The surface this binder covered on its target, a PRD domain-containing protein, was a patch of helices and a short loop, with nonpolar side chains interspersed among charged and polar ones. The binder was an antibody Fv. Every structure and binding outcome described here was predicted by computation, and none was measured.

The target sequence was: MNNGAVINDVGEQAAQTERLADKMLQQVFALLSRHDIVPNDVQEQMLTSHVRAMAHRSISGEPLPEVDASLFEEISEDSMMLAREVVAQFGNLPDEEAWLLSVHFEVAKDNL

The starting design was: VH: QITLKESGPTLVKPTQTLTLTCTFSGFSGSFRNIAVSWIRQPPGKALEWLASIYTEEPNDYNPSLKSRLTVTKDTSKNQVVLTMTNMDPVDTATYYCARIQNLQLRYWGQGTLVTVSS VL: DIQMTQSPSSLSTSVGDRVTITCRASQDINNDVAWYQQKPGKAPKLLIYDADILESGVASRFSGSGSGTDFTFTISSLQPEDVATYFCQQNNEIPYTFGQGTKLEIK

A model of the two together, with the target as the first chain:
């Protein structure tokens, strides 16, 4: 339910979200390629879906649901640093977005 | 409401090192994830991108100036610091910091004019 | 480096007129173009990004179009507050580069 008094343009936000997601995915895949990380088909689909969700939250302002930090204690520093770099390119997302994104990088990093 | 403000010397002598600070206020969330670019504009000339920093380590520098530039982020002070060595009169310009959001320079500081002269 | 060639360098026209400014990239940059407005003594303000997306809070009289190497910025009906210098910028590859600007005046 929209709690604001201002009617937002859902169609315009959706188009903006798709455009942002496409640009961010280009950045993400370029970053992964530079670090020799090649997701398989399933991992790529999941990563793509996740980045589109990030773009949606960035455009709409929808908050990220509460995330338990303890679930990410085993993520390598490498994967976390890459995730933080992506989150910083959005520029308006909380640190917890990096935790969630880092899982995608972590599971893909040893495919080669 | 996010604000950015550049601070530092307005007059620098040739060969000296310039240090400029961009201070952020009025933002929500973690400063670690606030990405910043430095851009300069010589009087009457085009804007020139200098560098961008996304996380704690600098990521991108203008290749023509890379040997002279260092950008760092101090999350405890909500600051990004630009250091530029061996200043020359041709480096006279207004220096801006700007926040990157969704790949665009959406919030800019007011700019600070730095004059390099004997 | 990608050169952004902007034209005209200056333009003087009347309130209510349609204004067109063009920008040409020295190589294909897809839609990676932004347009900025800069008033004297002020920082640039983002108006259009990704060639044709209007920035939030920016008046609808501003628009952009183009892809590849040729880009157009349009003010549909010039207003007095639109007197400024306008810049295109590419963010396709480092170093990110700007056009030299178009100074817009009202005659």
């Amino acid at each position: 339910m929209n709690n604001g008094a201002v009617i937002n343009d859902v169609g315009e936000q959706a188009a903006q979200t798709e455009r942002l997601a496409d640009k961010m995915l280009q950045q993400v895949f370029a970053l992964l390629s530079r670090h020799d990380i090649v997701p398989n088909d399933v991992q790529e689909q999941m990563l793509t879906s996740h980045v589109r969700a990030m773009a949606h939250r960035s455009i709409s302002g929808e908050p990220l649901p509460e995330v338990d930090a303890s679930l990410f204690e085993e993520i390598s520093e490498d994967s976390m640093m890459l995730a933080r770099e992506v989150v910083a390119q959005f520029g308006n997302l909380p640190d917890e977005e990096a935790w969630l994104l880092s899982v995608h990088f972590e599971v893909a990093k040893d495919n080669l | 409401q996010i604000t950015l403000k550049e601070s530092g010397p307005t007059l620098v002598k040739p060969t000296q090192t310039l240090t400029l600070t961009c201070t952020f206020s009025g933002f929500s969330g973690s400063f670690r994830n606030i990405a910043v670019s430095w851009i300069r504009q010589p009087p009457g000339k085009a804007l020139e991108w200098l560098a961008s920093i996304y996380t704690e380590e600098p990521n991108d520098y203008n290749p023509s100036l890379k040997s002279r530039l260092t950008v760092t982020k101090d999350t405890s002070k909500n600051q990004v610091v630009l250091t530029m060595t061996n200043m020359d009169p041709v480096d006279t310009a207004t220096y801006y910091c700007a926040r990157i959001q969704n790949l665009q320079l959406r919030y800019w500081g007011q700019g600070t004019l730095v004059t390099v002269s004997s | 480096d990608i050169q952004m060639t902007q034209s005209p360098s200056s333009l003087s026209t009347s309130v209510g007129d349609r204004v067109t400014i063009t920008c040409r990239a020295s190589q294909d940059i897809n839609n990676d173009v932004a347009w900025y407005q800069q008033k004297p003594g002020k920082a640039p303000k983002l108006l259009i990004y990704d060639a044709d997306i209007l920035e939030s809070g920016v008046a609808s009289r501003f628009s952009g179009s183009g892809s590849g190497t040729d880009f157009t910025f349009t003010i549909s009906s010039l207003q007095p507050e639109d007197v400024a210098t306008y810049f295109c910028q590419q963010n396709n590859e480092i170093p990110y580069t700007f056009g030299q600007g178009t100074k817009l005046e009202i005659k």

Numbering runs sequentially along each chain and follows no antibody scheme. Binder residues are marked heavy or light, and all others belong to the target. Each variant was built on the parent, the best design up to that point, and compared with it.

The first variant put valine in place of heavy Glu57, lysine in place of heavy Asn59 and histidine in place of heavy Asn102. Heavy Glu57 had grazed Met81, and heavy Asn59 had no lasting partner. Heavy Asn102, in CDR-H3, had rested on Leu20, hydrogen-bonded to Ser58 and paired backbones with Gln89 and Phe90. With these swaps, the predicted association improved, and the variant became the parent. The histidine kept the old contacts and added Ile59 and Phe90, the valine settled against Met81, and the lysine found no partner. Better nonpolar packing probably helped, though no swap could be credited individually.

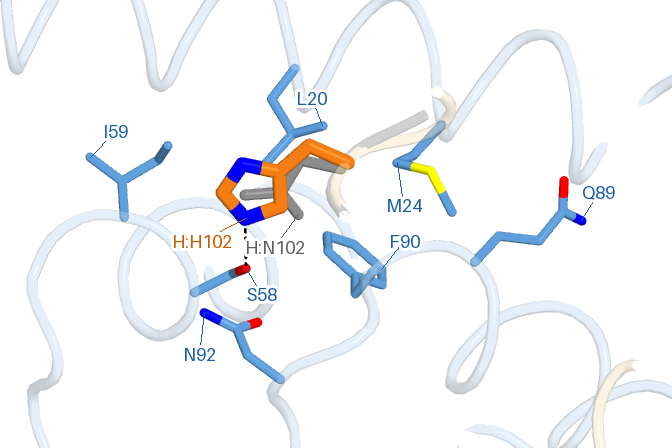
Histidine (orange) in place of heavy Asn102 (gray), with target residues including Leu20, Ser58, Ile59 and Phe90 in blue. In every panel, a dashed line is a polar contact in that particular model; the text follows the consensus of the predictions, so the two can differ.

Next came lysine in place of heavy Leu103 and proline in place of light Asp32. The leucine had lain against Lys23, Met24, Gln27 and Gln89, and the aspartate had formed a salt bridge with Lys23. As long as this pair was included, the binder was expected to fall far short of the parent. No reliable pose emerged, so the new contacts were unknown. Adding positive charge near Lys23 while removing an acidic partner was a plausible cause.

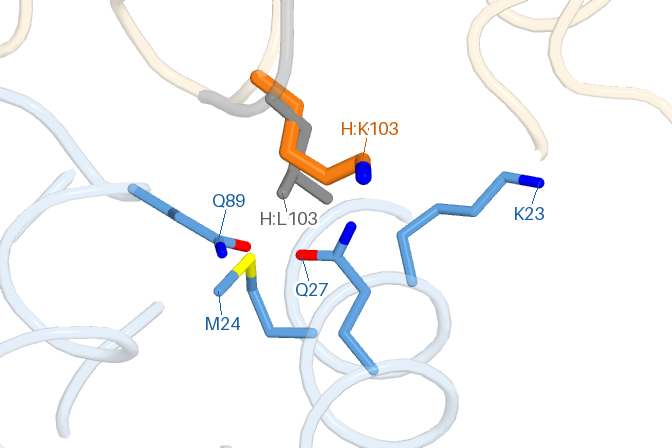
Lysine in place of heavy Leu103, with Lys23, Met24, Gln27 and Gln89.

Tyrosine was then tried in place of heavy His102, which had touched Leu20, Ile59 and Phe90 and hydrogen-bonded to Ser58. When this swap was modeled, the complex was destabilized. Tyrosine kept the packing partners but bonded to the Ser58 backbone and to Asn92. The contacts alone did not explain the loss; perhaps the larger ring fitted less comfortably.

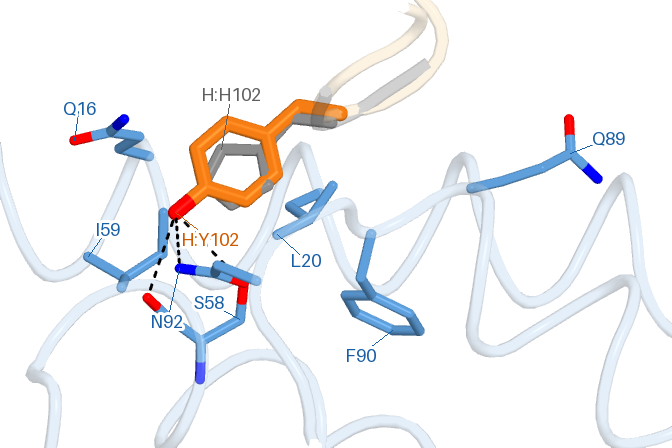
Tyrosine in place of heavy His102, with Leu20, Ser58, Ile59, Phe90 and Asn92.

Another variant had aspartate in place of light Asn31, a hydrogen-bond partner of Lys23. Carrying it, the binder was essentially unchanged in predicted binding, and the parent stayed. The hydrogen bond became a salt bridge, which may have added little because light Asp32 and light Asp50 already paired with that lysine.

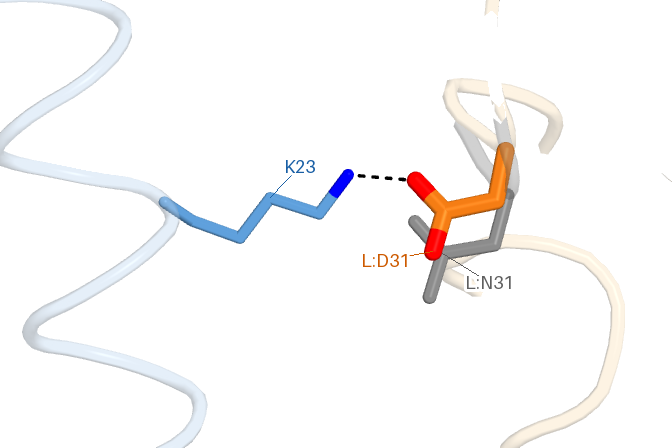
Aspartate in place of light Asn31, with Lys23.

Three swaps followed: aspartate in place of heavy Arg32, glutamine in place of heavy Leu103 and aspartate in place of light Ile53. The arginine had sat near the similarly charged Arg84, the leucine against Lys23, Met24, Gln27 and Gln89, and the isoleucine against Arg19. Together they likely made a far looser binder, by the prediction. Heavy Asp32 found no partner, the glutamine lost Lys23, and light Asp53 formed a salt bridge with Arg19. Giving up two nonpolar side chains may have outweighed the better-matched charges, but the effects could not be separated.

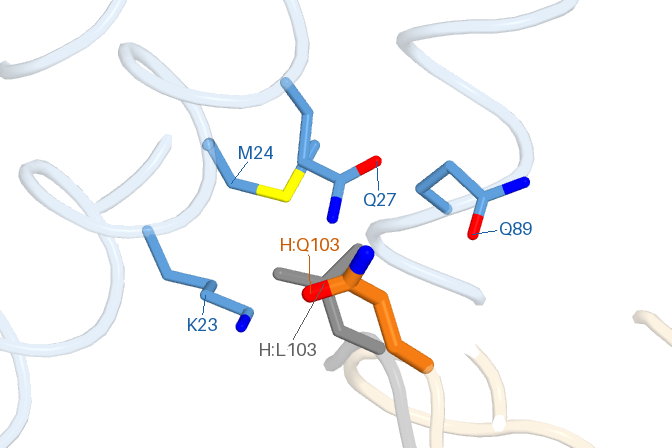
Glutamine in place of heavy Leu103, with Lys23, Met24, Gln27 and Gln89.

The next variant put aspartate in place of heavy Asn33, which had hydrogen-bonded to Asp95, and leucine in place of heavy Gln101, which had skimmed Gln89 through Asn92. With both, the modeled association improved, and this became the parent. The aspartate lay along Asn92, Leu93 and Pro94, the leucine met Asn92, and heavy Ala35 traded Ala88 for packing and a backbone hydrogen bond with Gly91. The pair apparently seated the binder more closely on the target's loop.

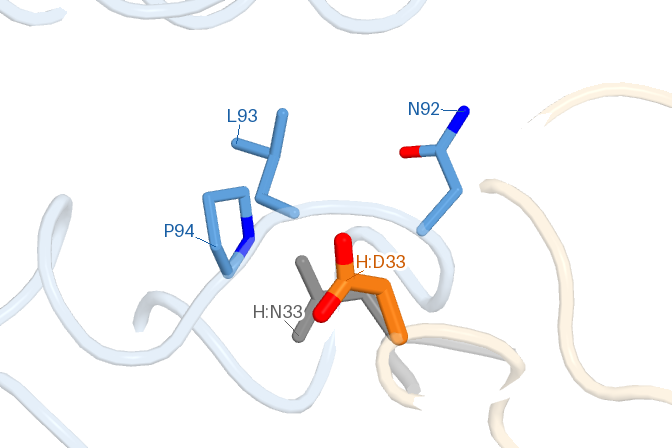
Aspartate in place of heavy Asn33, with Asn92, Leu93 and Pro94 and the old binder laid onto the new pose.

Phenylalanine in place of heavy Tyr54 was then combined with asparagine in place of heavy His102. The tyrosine had touched Ala88, and the histidine Leu20, Ser58, Ile59 and the Phe90 backbone. As long as both were present, the binder was predicted to underperform the parent by a wide margin. Phenylalanine still reached Ala88, but asparagine lost Ile59, and heavy Ala35 lost its bond to Gly91. Either the missing hydroxyl or the missing histidine ring could have contributed.

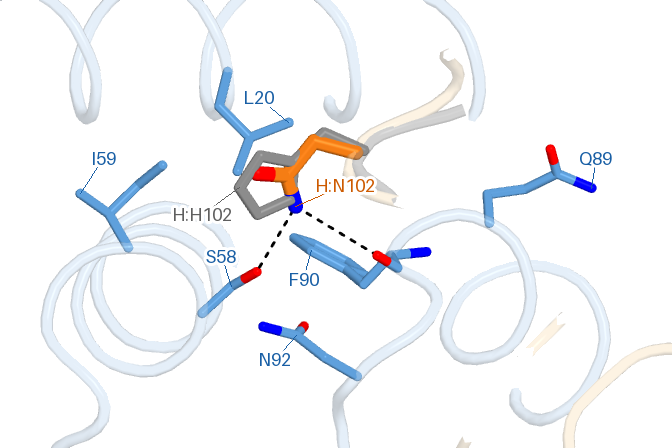
Asparagine in place of heavy His102, with Leu20, Ser58, Ile59 and Phe90.

Asparagine went in place of heavy Gln104, which had made no persistent contact. When this was modeled, the complex was about as stable as before, and the swap was left behind. The asparagine also stayed clear of the target. Heavy His102 gained packing against Phe90 and light Tyr96 a hydrogen bond to Gln89, without evident benefit.

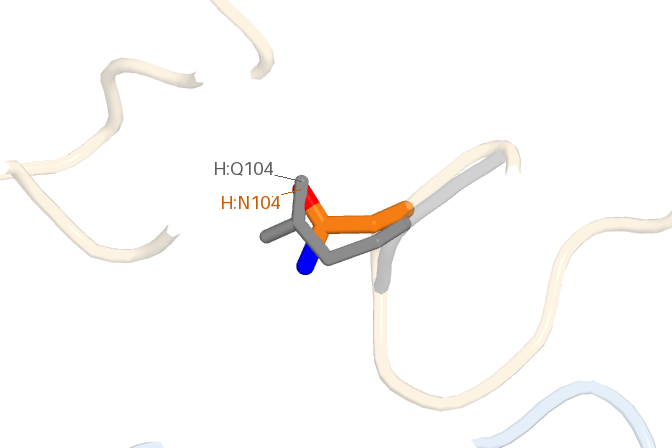
Asparagine in place of heavy Gln104, with no target residue near enough to draw.

Asparagine in place of heavy His102 was then tried alone, again removing the ring that lay against Leu20 and Ile59. Carrying it, the binder was impaired in predicted binding. The Ser58 hydrogen bond survived while the Ile59 contact went, suggesting that histidine's value lay in combining polarity with reach. The loss was milder than when heavy Phe54 came too, which hinted that the tyrosine hydroxyl also mattered.

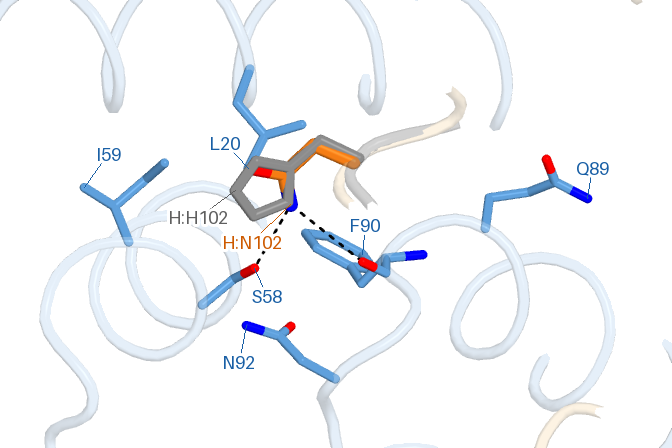
Asparagine in place of heavy His102, with Leu20, Ser58, Ile59 and Gln89.

Valine was put in place of heavy Leu101, which had leaned on Asn92. The swap likely made the modeled binder looser than the parent. Valine only brushed Gln89, Phe90 and Gly91, and heavy Ala35 came away from Gly91. The shorter side chain, branched close to the backbone, seemed unable to reach Asn92.

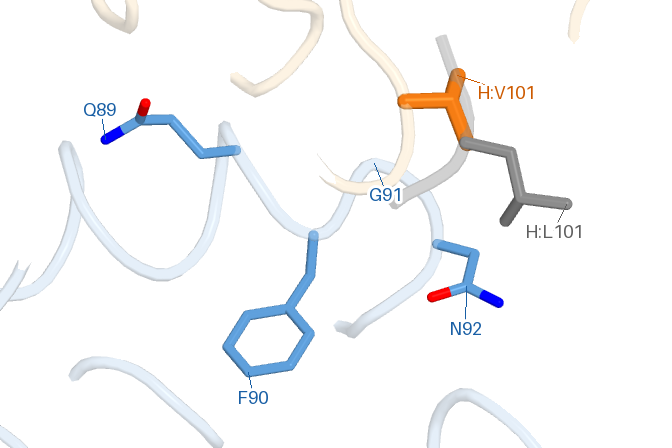
Valine in place of heavy Leu101, with Gln89, Phe90, Gly91 and Asn92.

Then came proline in place of heavy Arg32, which in this parent formed a salt bridge with Glu96. With proline, the computed association deteriorated. It scarcely reached Leu93, its neighbor heavy Asp33 lost Leu93 and Pro94, and heavy Ala35 lost its bond to Gly91. Despite gains elsewhere, removing the charge and constraining the CDR-H1 backbone were both likely costs.

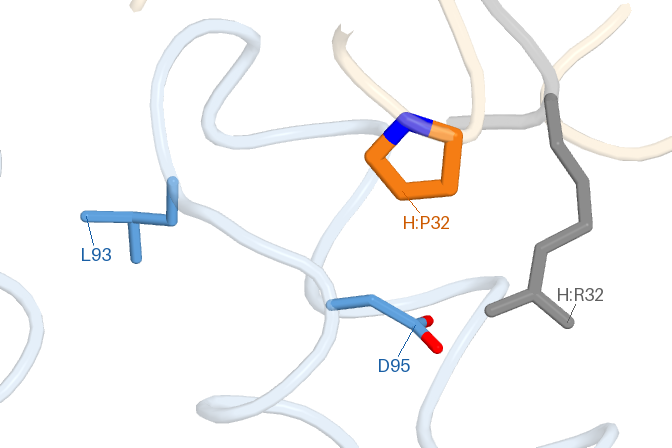
Proline in place of heavy Arg32, with Leu93 and Asp95 and the old binder laid onto the new pose.

Glutamine was tried in place of light Asn31, which had hydrogen-bonded to Lys23. With it included, the binder was expected to track the parent closely, and the parent was retained. Glutamine made no lasting contact, so that hydrogen bond appeared dispensable, consistent with the earlier indifference to aspartate.

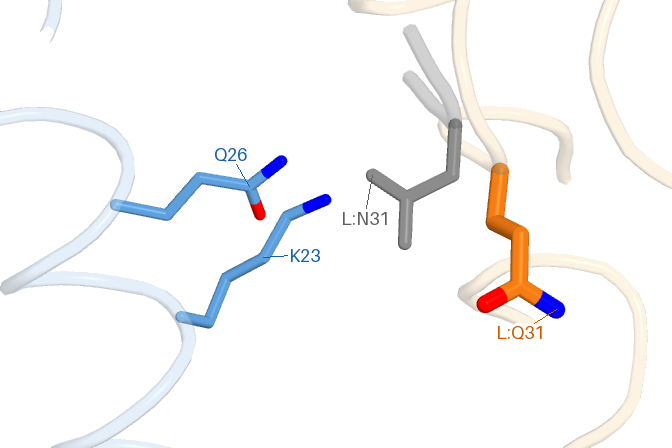
Glutamine in place of light Asn31, with Lys23 and Gln26.

Another variant combined tryptophan in place of heavy Leu103, asparagine in place of light Asp32 and phenylalanine in place of light Tyr96. The leucine had touched Met24, Gln27 and Gln89, the aspartate had paired with Lys23, and the tyrosine had grazed Gln89. When these were modeled, the complex was destabilized. Tryptophan gained Leu20, Lys23 and a hydrogen bond to Gln89 but lost Gln27, and phenylalanine had no partner. Lys23 lost its bonds to light positions 31 and 32. The broken salt bridge may have been responsible, although tryptophan's bulk could not be excluded.

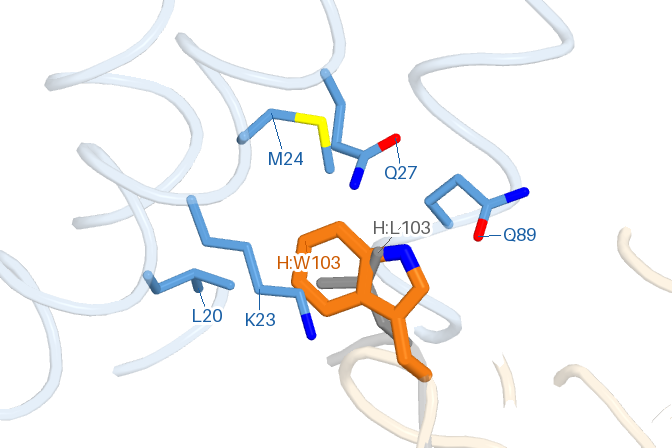
Tryptophan in place of heavy Leu103, with Leu20, Lys23, Met24, Gln27 and Gln89.

Isoleucine went in place of heavy Leu101, the residue resting on Asn92. By the prediction, this likely made a looser binder. The pose shifted, isoleucine merely skimmed Gln89 through Gly91, and heavy Ala35 again lost Gly91. Since isoleucine matches leucine in size but branches at the beta carbon like valine, shape seemed to matter more here than nonpolar bulk.

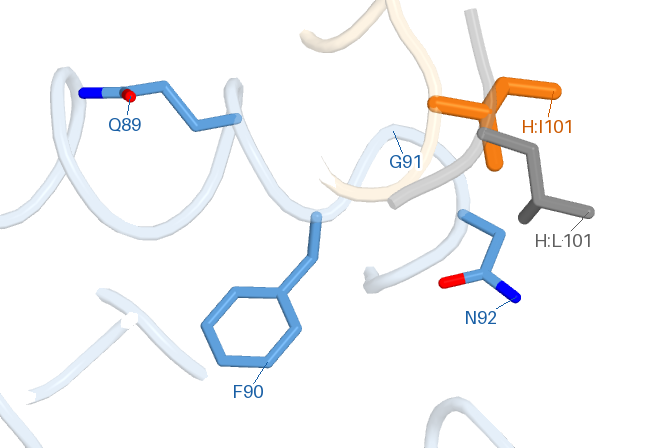
Isoleucine in place of heavy Leu101, with Gln89, Phe90, Gly91 and Asn92.

Lysine was then put in place of heavy Ala35, which had touched Gly91 and bonded to its backbone. Carrying lysine, the binder was greatly improved in predicted binding and became the parent. The lysine left Gly91 to lie against Ala88 and hydrogen-bond to Gln89. Heavy Tyr54 also gained Val87 and hydrogen bonds to the backbones of Leu93 and Asp95. Lysine offers a long hydrocarbon stem and a hydrogen-donating tip, and the benefit probably came both from these and from the better-seated tyrosine.

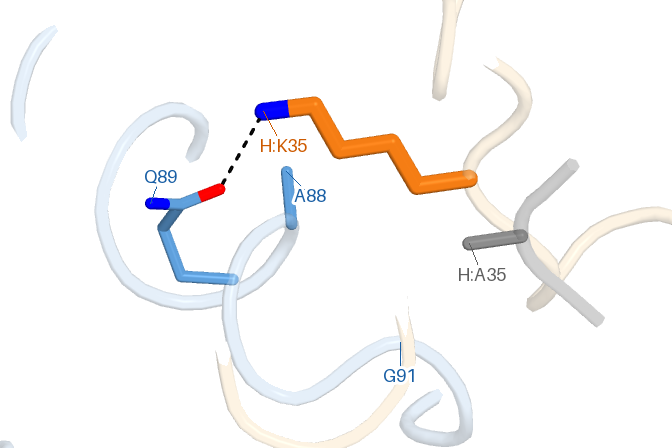
Lysine in place of heavy Ala35, with Ala88, Gln89 and Gly91.

The following variant had asparagine in place of heavy Asp33, alanine in place of heavy Lys35 and aspartate in place of light Asn31. The outgoing residues had touched, respectively, Asn92 through Pro94, Ala88 and Gln89, and Lys23. With these swaps, the predicted association deteriorated sharply. The asparagine returned to Val87 and Asp95, the alanine kept only Ala88, and heavy Tyr54 lost its recent gains. Light Asp31 paired with Lys23 and had been neutral before, so the heavy swaps were the likelier cause.

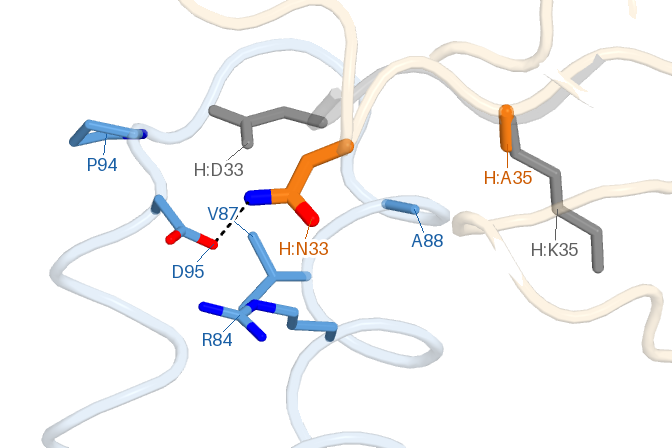
Asparagine in place of heavy Asp33 and alanine in place of heavy Lys35, with Val87, Ala88 and Asp95 and the old binder laid onto the new pose.

Serine was tried in place of heavy Pro58, which had lain against Met81 and Arg84. When it was modeled, the complex was largely unaffected, and proline stayed. Serine kept Arg84, while heavy Val57 moved from Met81 to Arg84, suggesting that this edge tolerated alternative packing.

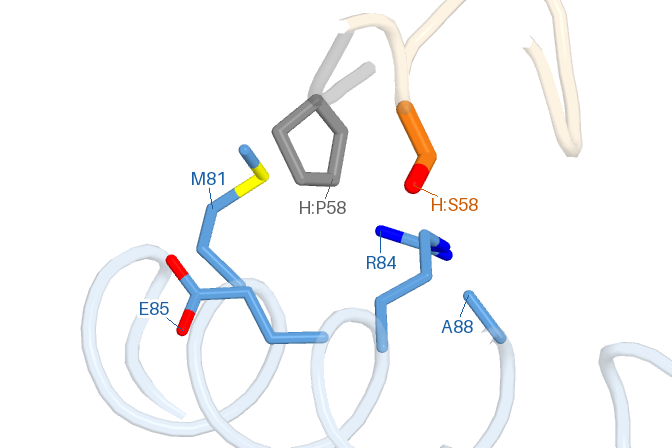
Serine in place of heavy Pro58, with Met81, Arg84, Glu85 and Ala88.

Serine in place of heavy Asp33 was paired with leucine in place of light Ile53. The aspartate had covered Asn92 through Pro94, and the isoleucine had touched Arg19. Carrying both, the binder was about unchanged in computed binding, and neither was kept. Serine lost Pro94 but hydrogen-bonded to the Leu93 backbone, while leucine only brushed Arg19. Negative charge at heavy position 33 therefore seemed unnecessary.

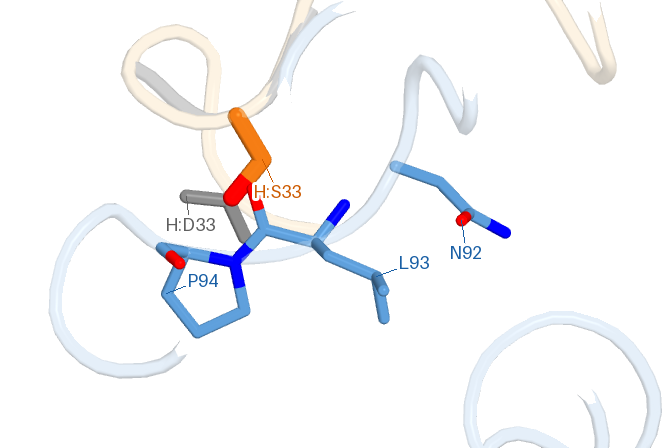
Serine in place of heavy Asp33, with Asn92, Leu93 and Pro94.

The best design overall was the variant that introduced heavy Lys35, and it was predicted to bind far better than the start. It also carried heavy Asp33, heavy Val57, heavy Lys59, heavy Leu101 and heavy His102, with the light chain unaltered.

Its sequence was: VH: QITLKESGPTLVKPTQTLTLTCTFSGFSGSFRDIKVSWIRQPPGKALEWLASIYTEVPKDYNPSLKSRLTVTKDTSKNQVVLTMTNMDPVDTATYYCARILHLQLRYWGQGTLVTVSS VL: DIQMTQSPSSLSTSVGDRVTITCRASQDINNDVAWYQQKPGKAPKLLIYDADILESGVASRFSGSGSGTDFTFTISSLQPEDVATYFCQQNNEIPYTFGQGTKLEIK

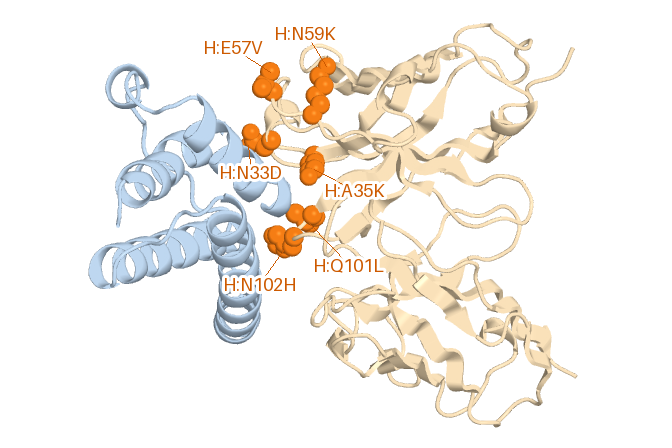
The whole final complex, with the target pale blue, the binder pale orange and side chains that differ from the start as orange spheres.

Overall, the predictions favored a heavy chain fitted closely to the target from Val87 to Glu96. Lysine at heavy 35 was the clearest gain, meeting Ala88 and Gln89, with tyrosine at heavy 54 bonding to the target's backbone and arginine at heavy 32 pairing with Glu96. In CDR-H3 they favored leucine at heavy 101 to reach Asn92, and histidine at heavy 102 to join a Ser58 hydrogen bond with packing on Leu20 and Ile59. Leucine at heavy 103 against Met24 and an acid at light 32 facing Lys23 also looked worth keeping, though that evidence came only from combined swaps.

Heavy 33 accepted aspartate or serine, and heavy 58, heavy 104 and light 31 tolerated the swaps tried. The predictions disfavored beta-branched residues at heavy 101, asparagine or tyrosine at heavy 102, proline at heavy 32 and, less certainly, polar or bulky replacements at heavy 103. An extra acid beside the already paired Lys23 brought no predicted gain.